# Designing a minibinder for bacterial lactoylglutathione lyase

The target, bacterial lactoylglutathione lyase: MVSKEFFGQDACFDHVGIAVRSIDDAVTGAQAIVDPVQKVAVAFININNFRVELVEPLNEASPICNMLKKQQNLYHICFKVNDIEGAIEQARKNSFHCIANPVPAIAFENKRIAWLFSRTYGLIELLEK

The starting binder: REYIFKKSNMIDILRLLSEYLSDEMLDEVIEFIQSDKGEPSVLSLSNDNYTYVRLELENGKLTIIVEER

Co-folded model of the target and the binder:
Amino acid sequence: MVSKEFFGQDACFDHVGIAVRSIDDAVTGAQAIVDPVQKVAVAFININNFRVELVEPLNEASPICNMLKKQQNLYHICFKVNDIEGAIEQARKNSFHCIANPVPAIAFENKRIAWLFSRTYGLIELLEK
Amino acid sequence: REYIFKKSNMIDILRLLSEYLSDEMLDEVIEFIQSDKGEPSVLSLSNDNYTYVRLELENGKLTIIVEER
């Protein structure tokens, strides 16, 4: 599996991130989690048991505002990994670039997340199990 | 050619520069942007003898100048 080659043998899919202007407009009654560090609010939904993260900007400083202007709503794929530092190093061998080092994320019970860029695959989130 | 970004537009910056720069140079760009202390700074890169890229960072605005010979 390509994800295991890039991020390590324990890597598995967690969710797809979709940028939205308003979580409330996208899903009635969704429970939003605010993350001031990431400057977003997020809500999780399932589509045919496929996990989707809806991401709303908190303000103009949010990194996703430009994606919304360009209507680039499908914005990241997230993989769960056991050893996030090791996964980053494995990914570097495959032309991924770490653009945000691991930090705890409120949306994931303070488990750490990191962000990678690939010229081929775009924006990848790693989530430490 | 001249492109203007906010420093926070890392993904758009890297999408543009990935057309001109090697993976190793993309890492240099990331470090240049992330090391910003607020002072005006410049990074000049050349992937080959035909493509030159200059990044000028000032007050959170990144100006990218691409010259192809």

All structures and binding outcomes here are computed estimates, and none has been tested experimentally.

## The helices facing target Phe117 and His97

Design 1 made the binder replacements Arg15Lys and Asp23Met. Arg15, in the first helix, had hydrogen-bonded to target Gln72 and rested against Phe117. Asp23, in the second, had hydrogen-bonded to target Ser95 and His97 and formed a salt bridge with Arg119. The variant greatly underperformed the start in silico and had no reliable docked position. Methionine cannot reproduce a carboxylate's polar bonds, a plausible cause, though the lysine may have contributed.

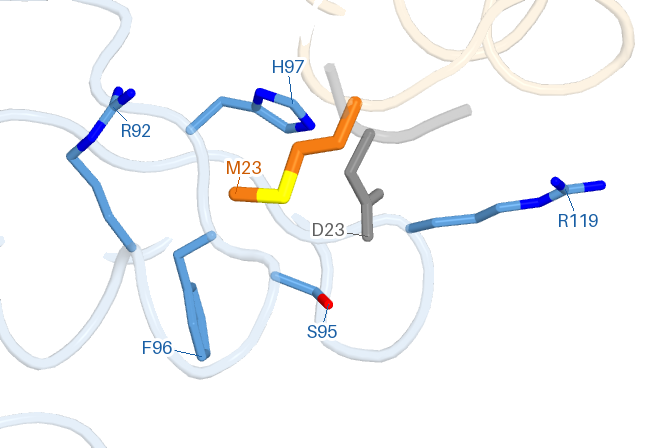
Binder Asp23Met, with the old side chain in gray and the new in orange, near target Ser95, His97 and Arg119 in blue. Each close-up shows one of several predicted models, with close polar atoms joined by dashes; the discussion ignores those that don't recur across predictions.

Design 2 combined Asn9Gln, Leu14Trp and Asp23Gln. Asn9, in a loop, had grazed target Asn66, Leu14 had leaned on target Phe117, and Asp23 had made the bonds just described. This was expected to be a much weaker binder than the start, and its placement was uncertain. Glutamine lacks the charge to pair with target Arg119, and tryptophan may have been too bulky.

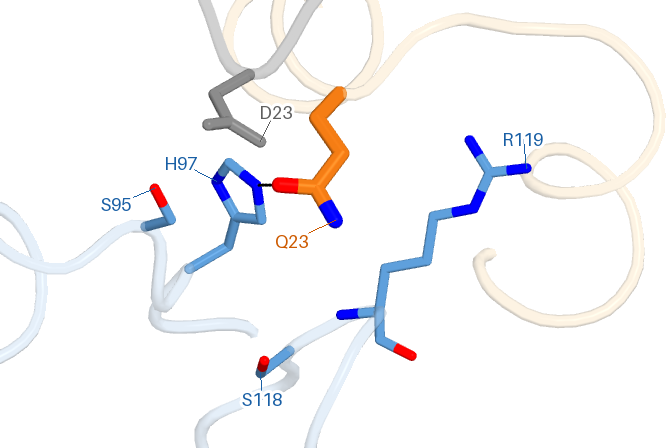
Binder Asp23Gln beside target Ser95, His97 and Arg119.

Design 3 paired Arg15Val, at the contact with target Gln72 and Phe117, with Ser22Trp, at a loop residue that had brushed target Arg119. It underperformed the start in silico. Val15 still met target Phe117 but made no bond to Gln72, Trp22 remained peripheral, and binder Asp23 lost its hydrogen bond to target His97. Polar contacts seem to have been given up for little in return.

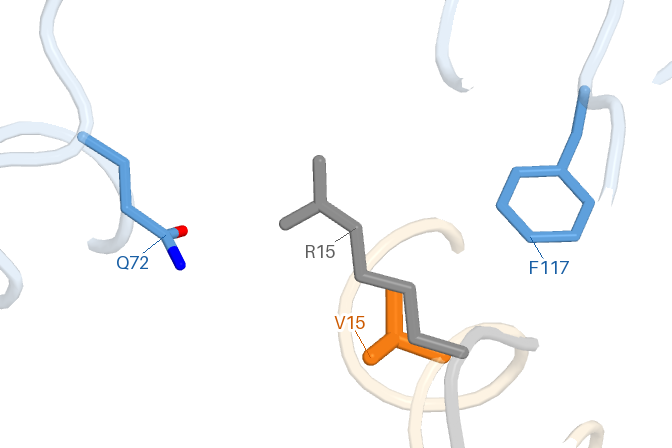
Binder Arg15Val with target Gln72 and Phe117.

## The start of the first helix

Design 4 introduced Ser8Asp and Ile11Asn. Ser8, in a loop, had made no lasting contact, while Ile11 had sat against target Met67 and Leu123. The pair outperformed the start in silico and was carried forward as the running best. Asp8 still had no steady partner, Asn11 kept only the contact with target Leu123, and binder Ser18 now reached target Phe117. The helix may have settled differently, but the contacts do not clearly explain the gain.

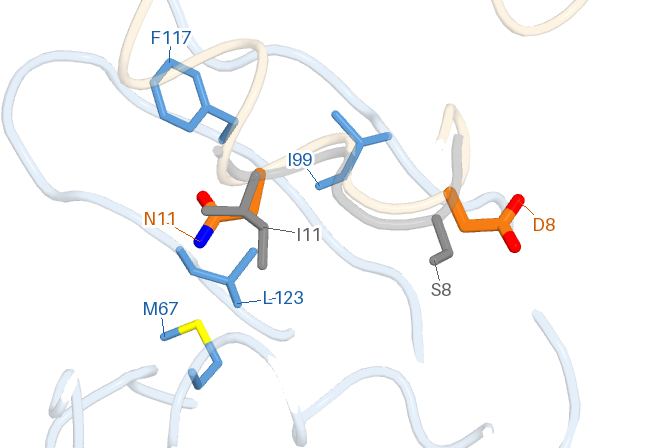
Binder Ile11Asn and Ser8Asp with target Met67, Ile99, Phe117 and Leu123.

## Around target Arg119, His97 and Ile99

Design 5 tried Ser18Leu and Asp23Pro. Ser18 had nestled against target Phe117 and Arg119, with a backbone hydrogen bond to the latter, which was also Asp23's salt-bridge partner. The result fell far below the running best in silico, with no convincing bound arrangement. Proline removed the carboxylate and could have strained the helix, while leucine may have crowded a close approach.

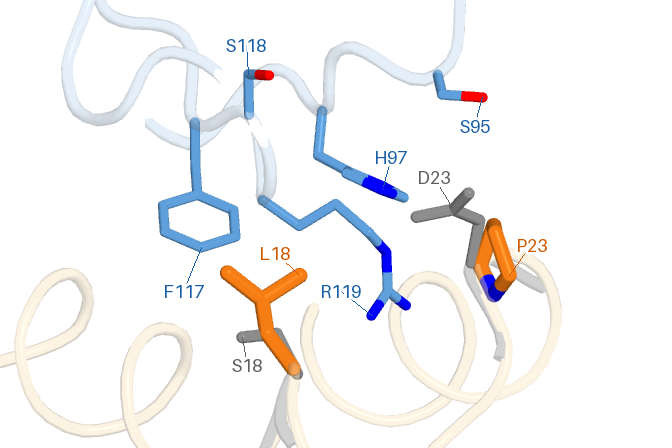
Binder Asp23Pro and Ser18Leu, overlaid on the earlier design's pose, with target Ser95, His97, Phe117 and Arg119.

In design 6, Leu26Arg and Asp27Gln changed the second helix where it met target His97, through a nonpolar contact from Leu26 and a hydrogen bond from Asp27. Much weaker binding was predicted than for the running best. No dependable complex emerged, perhaps because a long, charged arginine fitted poorly where leucine had covered the histidine ring.

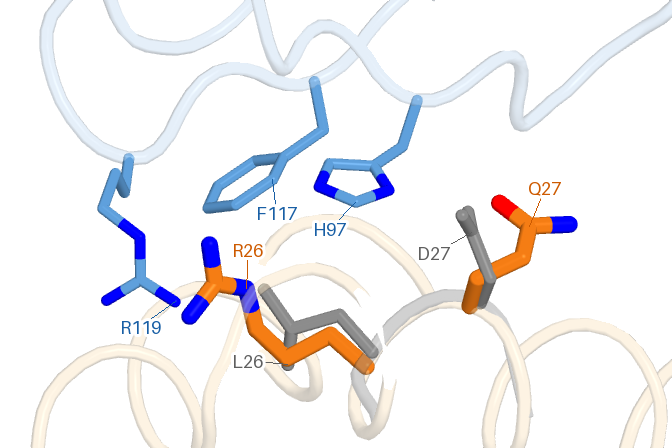
Binder Leu26Arg and Asp27Gln, superimposed on the earlier design's pose, near target His97, Phe117 and Arg119.

Design 7 joined Leu21Trp to Asp23Gln. Both original residues had held target Arg119, Leu21 by a backbone hydrogen bond from the loop and Asp23 by its charge. The design underperformed the running best by a wide margin in silico and could not be placed reliably. The missing charge was again a suspect, although tryptophan might also have distorted the loop.

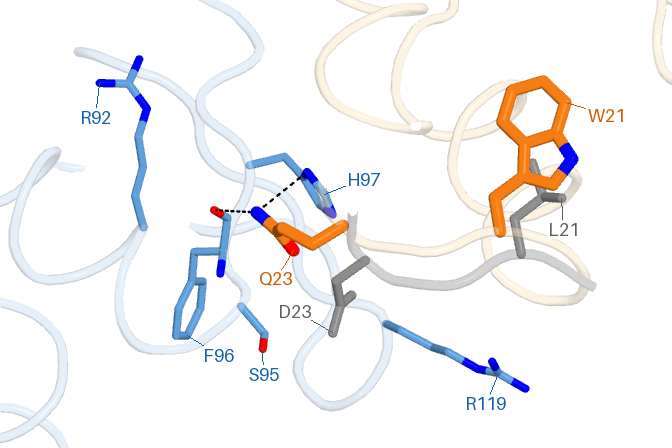
Binder Asp23Gln and Leu21Trp with target Ser95, His97 and Arg119.

Design 8 comprised Met10Ile, Asp27Thr and Gln34Phe. Met10 had contacted target Ile99, Gln34 had hydrogen-bonded to that residue's backbone, and Asp27 had bonded to target His97. It was expected to be a weaker binder than the running best. Ile10 and Phe34 both lay against target Ile99, but Thr27 hardly reached target His97. The added nonpolar contact apparently did not repay the lost hydrogen bonds.

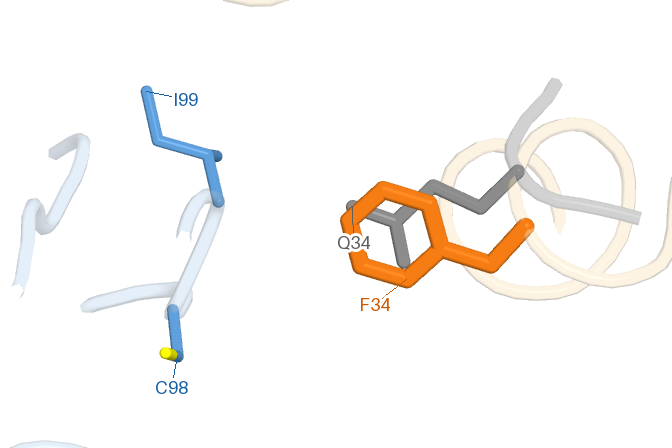
Binder Gln34Phe next to target Cys98 and Ile99.

Design 9 made the replacements Leu26Val and Ile30Leu. Both old side chains had pressed on target His97, and Ile30 also on target Ile99. In silico, it underperformed the running best. The histidine contacts survived, but Leu30 no longer met target Ile99, and binder Gln34 lost its bond to that residue's backbone. Side-chain shape probably mattered here as well as hydrophobicity.

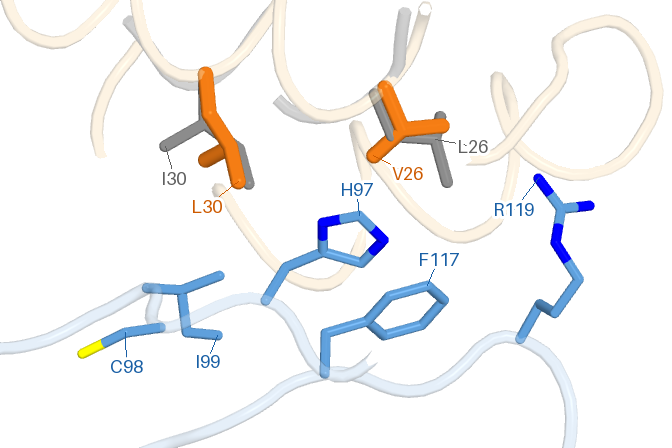
Binder Ile30Leu and Leu26Val facing target His97, Ile99 and Phe117.

Design 10 brought in Arg15Asp and Ile30Glu. In the running best, Arg15 had lain on target Phe117, and Ile30 across target His97 and Ile99. Predicted binding was far weaker, and the binder found no well-defined position. Burying carboxylates against largely nonpolar surfaces means stripping away their water, a likely cost at either site.

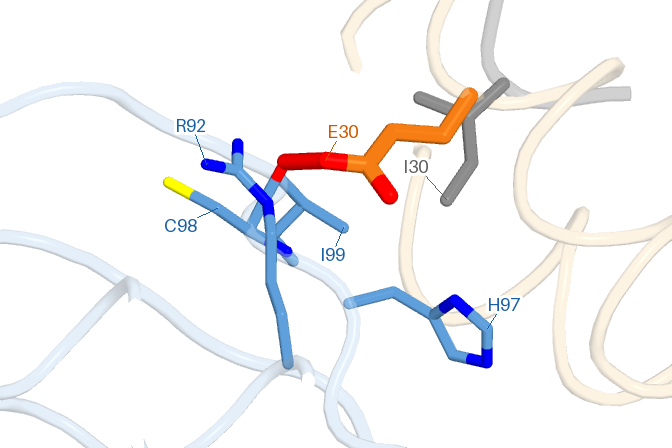
Binder Ile30Glu near target His97, Cys98 and Ile99.

## The first helix and its neighbours, from target Lys70 to Phe117

Design 11 combined Asn9Leu, Asp12Leu and Ile30Arg. Asn9 had skimmed target Asn66, Asp12 had formed a salt bridge with target Lys70, and Ile30 had covered target His97 and Ile99. It heavily underperformed the running best in silico, leaving the docking unresolved. A charge at position 30 may again have been costly, but its effect cannot be separated from those of the leucines.

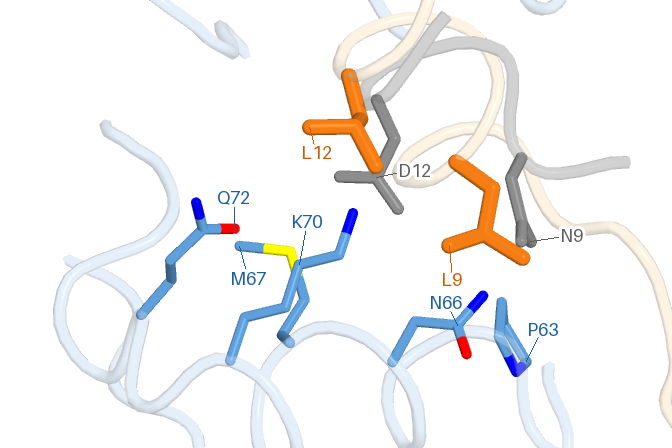
Binder Asp12Leu and Asn9Leu, laid over the earlier design's pose, with target Pro63, Asn66 and Lys70.

Design 12 paired Leu14Met with Leu26Ser, changing leucines that had touched target Phe117 and His97, respectively. A weaker binder than the running best was expected. The new residues kept those partners and binder Asp23 gained contact with target Ser95, but target Arg119 lost both its hydrogen bond with binder Leu21 and its salt bridge with Asp23. Leu26's bulk may have helped hold that polar network in place.

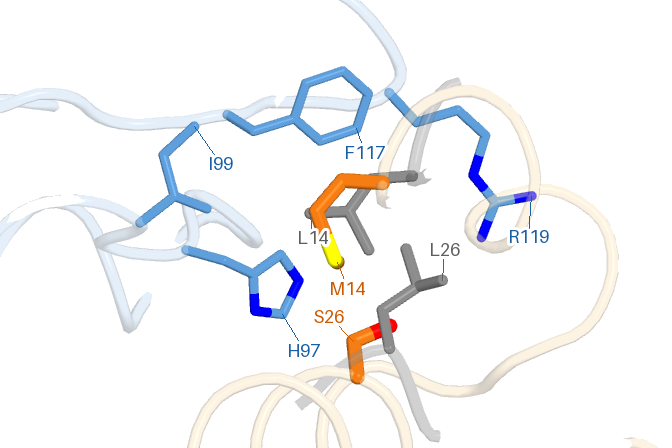
Binder Leu14Met and Leu26Ser with target His97, Ile99, Phe117 and Arg119.

Design 13 tested Leu14Ile, at the contact with target Phe117, alongside Asp23Gln, at the bonds to target Ser95, His97 and Arg119. It trailed the running best badly in silico and gave no trustworthy pose. Asp23Gln had now fared this way with three different sets of companions, which points toward the aspartate's loss without isolating it.

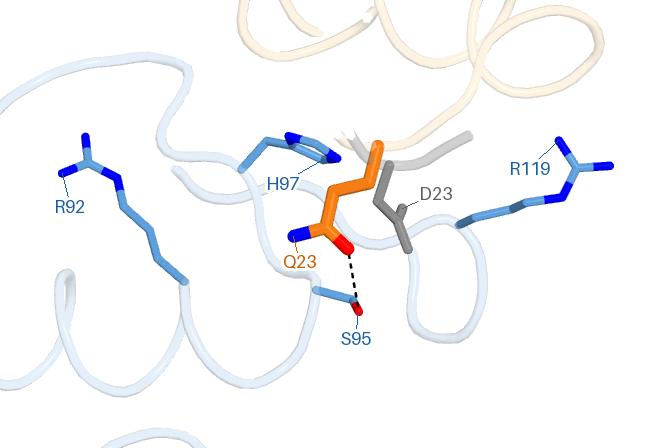
Binder Asp23Gln among target Arg92, Ser95, His97 and Arg119.

Design 14 used Asp12Ile and Asp23Ala, replacing the salt-bridge partners of target Lys70 and Arg119, respectively. It was expected to bind far more weakly than the running best. Its position on the target was uncertain, plausibly because neither nonpolar side chain could complement those positive charges.

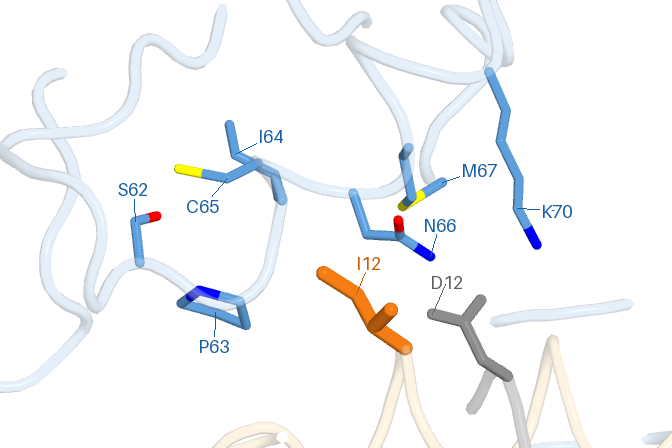
Binder Asp12Ile near target Asn66, Met67 and Lys70.

Design 15 put Leu14Met together with Arg15Gln, where both old residues had rested on target Phe117. It outperformed the running best in silico, and both replacements were kept. Met14 spanned target His97, Ile99 and Phe117, while Gln15 only brushed target Lys70, Gln72 and Phe117. Binder Asp8 gained a salt bridge with target Lys39, although binder Gln34 lost its bond to target Ile99. Flexible methionine may have filled the patch more fully. It had not spread this way in design 12, so any benefit probably depended on its neighbours.

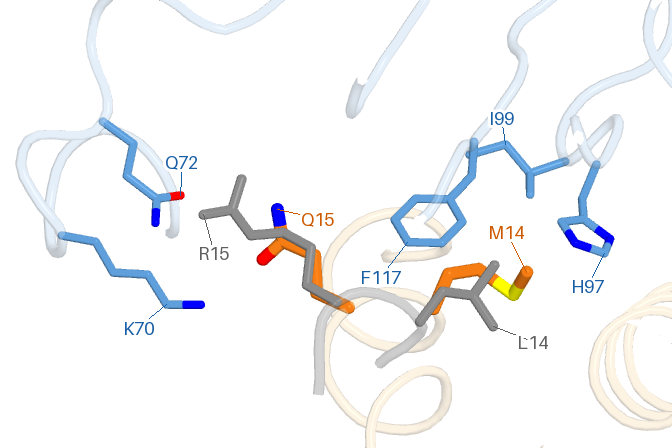
Binder Leu14Met and Arg15Gln with target Lys70, Gln72, His97, Ile99 and Phe117.

Design 16 added Lys6Ala, Asn9His and Ser18Ala. Lys6 had lightly touched target Ala61, Asn9 had grazed target Pro63 and Asn66, and Ser18 had sat against target Phe117 and Arg119. Expected to be a stronger binder, it replaced design 15 as the running best. His9 hydrogen-bonded to the backbone of target Ala61 and leaned on Pro63, while Ala18 preserved serine's contacts, including the backbone bond. Ala6 had no steady partner, and binder Asp12 lost its salt bridge with target Lys70. The histidine's new contacts may have helped, as may a small nonpolar residue beside target Phe117.

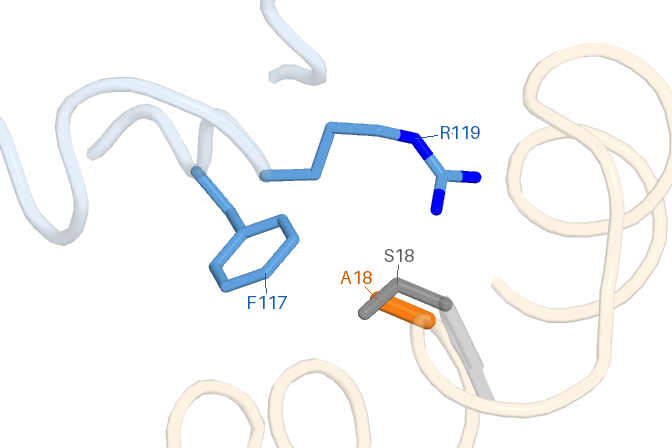
Binder Ser18Ala against target Phe117 and Arg119.

## The second helix and the binder's strands

Design 17 made the replacements Ile30Val, Ser44Asp and Thr51Asp. Ile30 had contacted target His97 and Ile99, whereas the two strand residues had no persistent target contact. It performed about level with the running best in silico and was not adopted. Val30 only skimmed target His97, Cys98 and Ile99, but binder Gln34 gained a hydrogen bond to the backbone of target Cys98, possibly offsetting the looser fit.

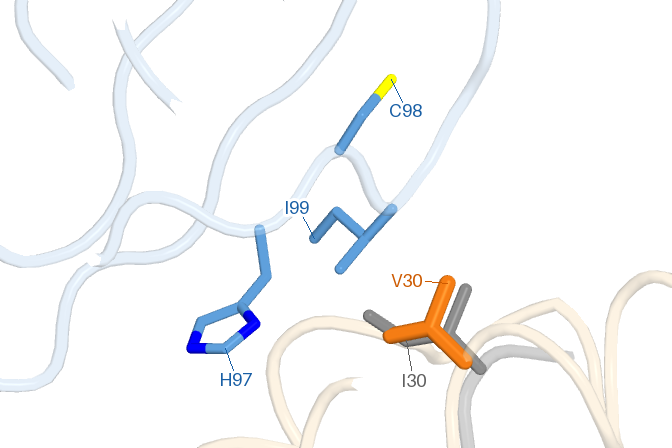
Binder Ile30Val beside target His97, Cys98 and Ile99.

Design 18 tried Leu26Tyr and Ile30Met, where the old residues had shared target His97 and Ile30 had also reached target Ile99. It greatly underperformed the running best in silico, with no clear binding mode. An aromatic ring and a longer side chain may have overfilled the space against the target's strand.

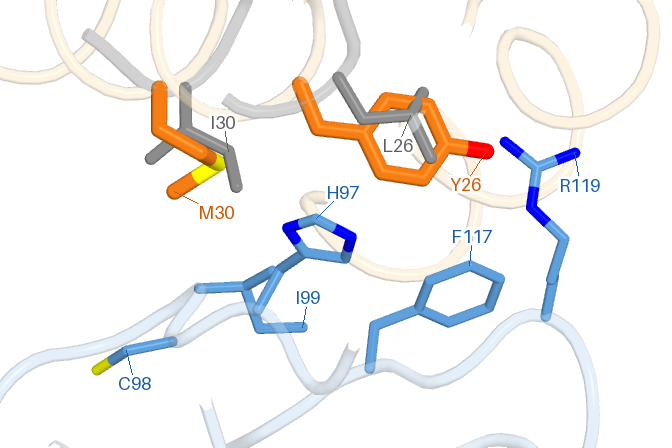
Binder Leu26Tyr and Ile30Met with target His97, Ile99, Phe117 and Arg119.

## The whole interface

Design 16 was the best overall, carrying Lys6Ala, Ser8Asp, Asn9His, Ile11Asn, Leu14Met, Arg15Gln and Ser18Ala. It was expected to be a much stronger binder than the start, and its interface was modelled with confidence.

Its sequence: REYIFAKDHMNDIMQLLAEYLSDEMLDEVIEFIQSDKGEPSVLSLSNDNYTYVRLELENGKLTIIVEER

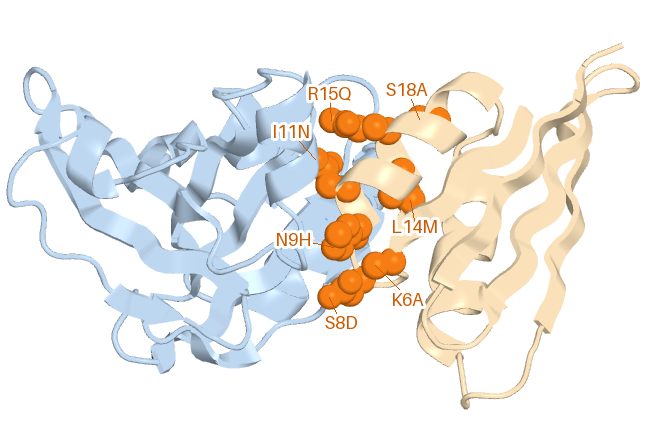
The final complex, with the target in pale blue, the binder in pale orange and the side chains that differ from the start as orange spheres.

The predictions favor keeping binder Asp23 against target Ser95, His97 and Arg119, supported by Asp27's hydrogen bond and the backbone bonds at binder positions 18 and 21. Every design that replaced Asp23 fared far worse, although each also carried other replacements.

Next to that polar cluster, they favor well-fitted nonpolar side chains over target His97, Ile99 and Phe117: binder Met10, Met14 (accompanied by Gln15), Leu26 and Ile30, with valine apparently tolerated at 30 and a small residue at 18. Around the start of the first helix, the favored binder set Asp8 against target Lys39, His9 against target Ala61 and Pro63, Asn11 against target Leu123 and Asp12 against target Asn66. Neither binder Arg15 nor the salt bridge to target Lys70 appeared essential.

The predictions argue against charges at binder positions 26 and 30, shrinking or enlarging Leu26, tryptophan at 14 or 21, added bulk at 18, and giving up the hydrogen bonds to target His97. Because the replacements always came in groups, these preferences remain inferences.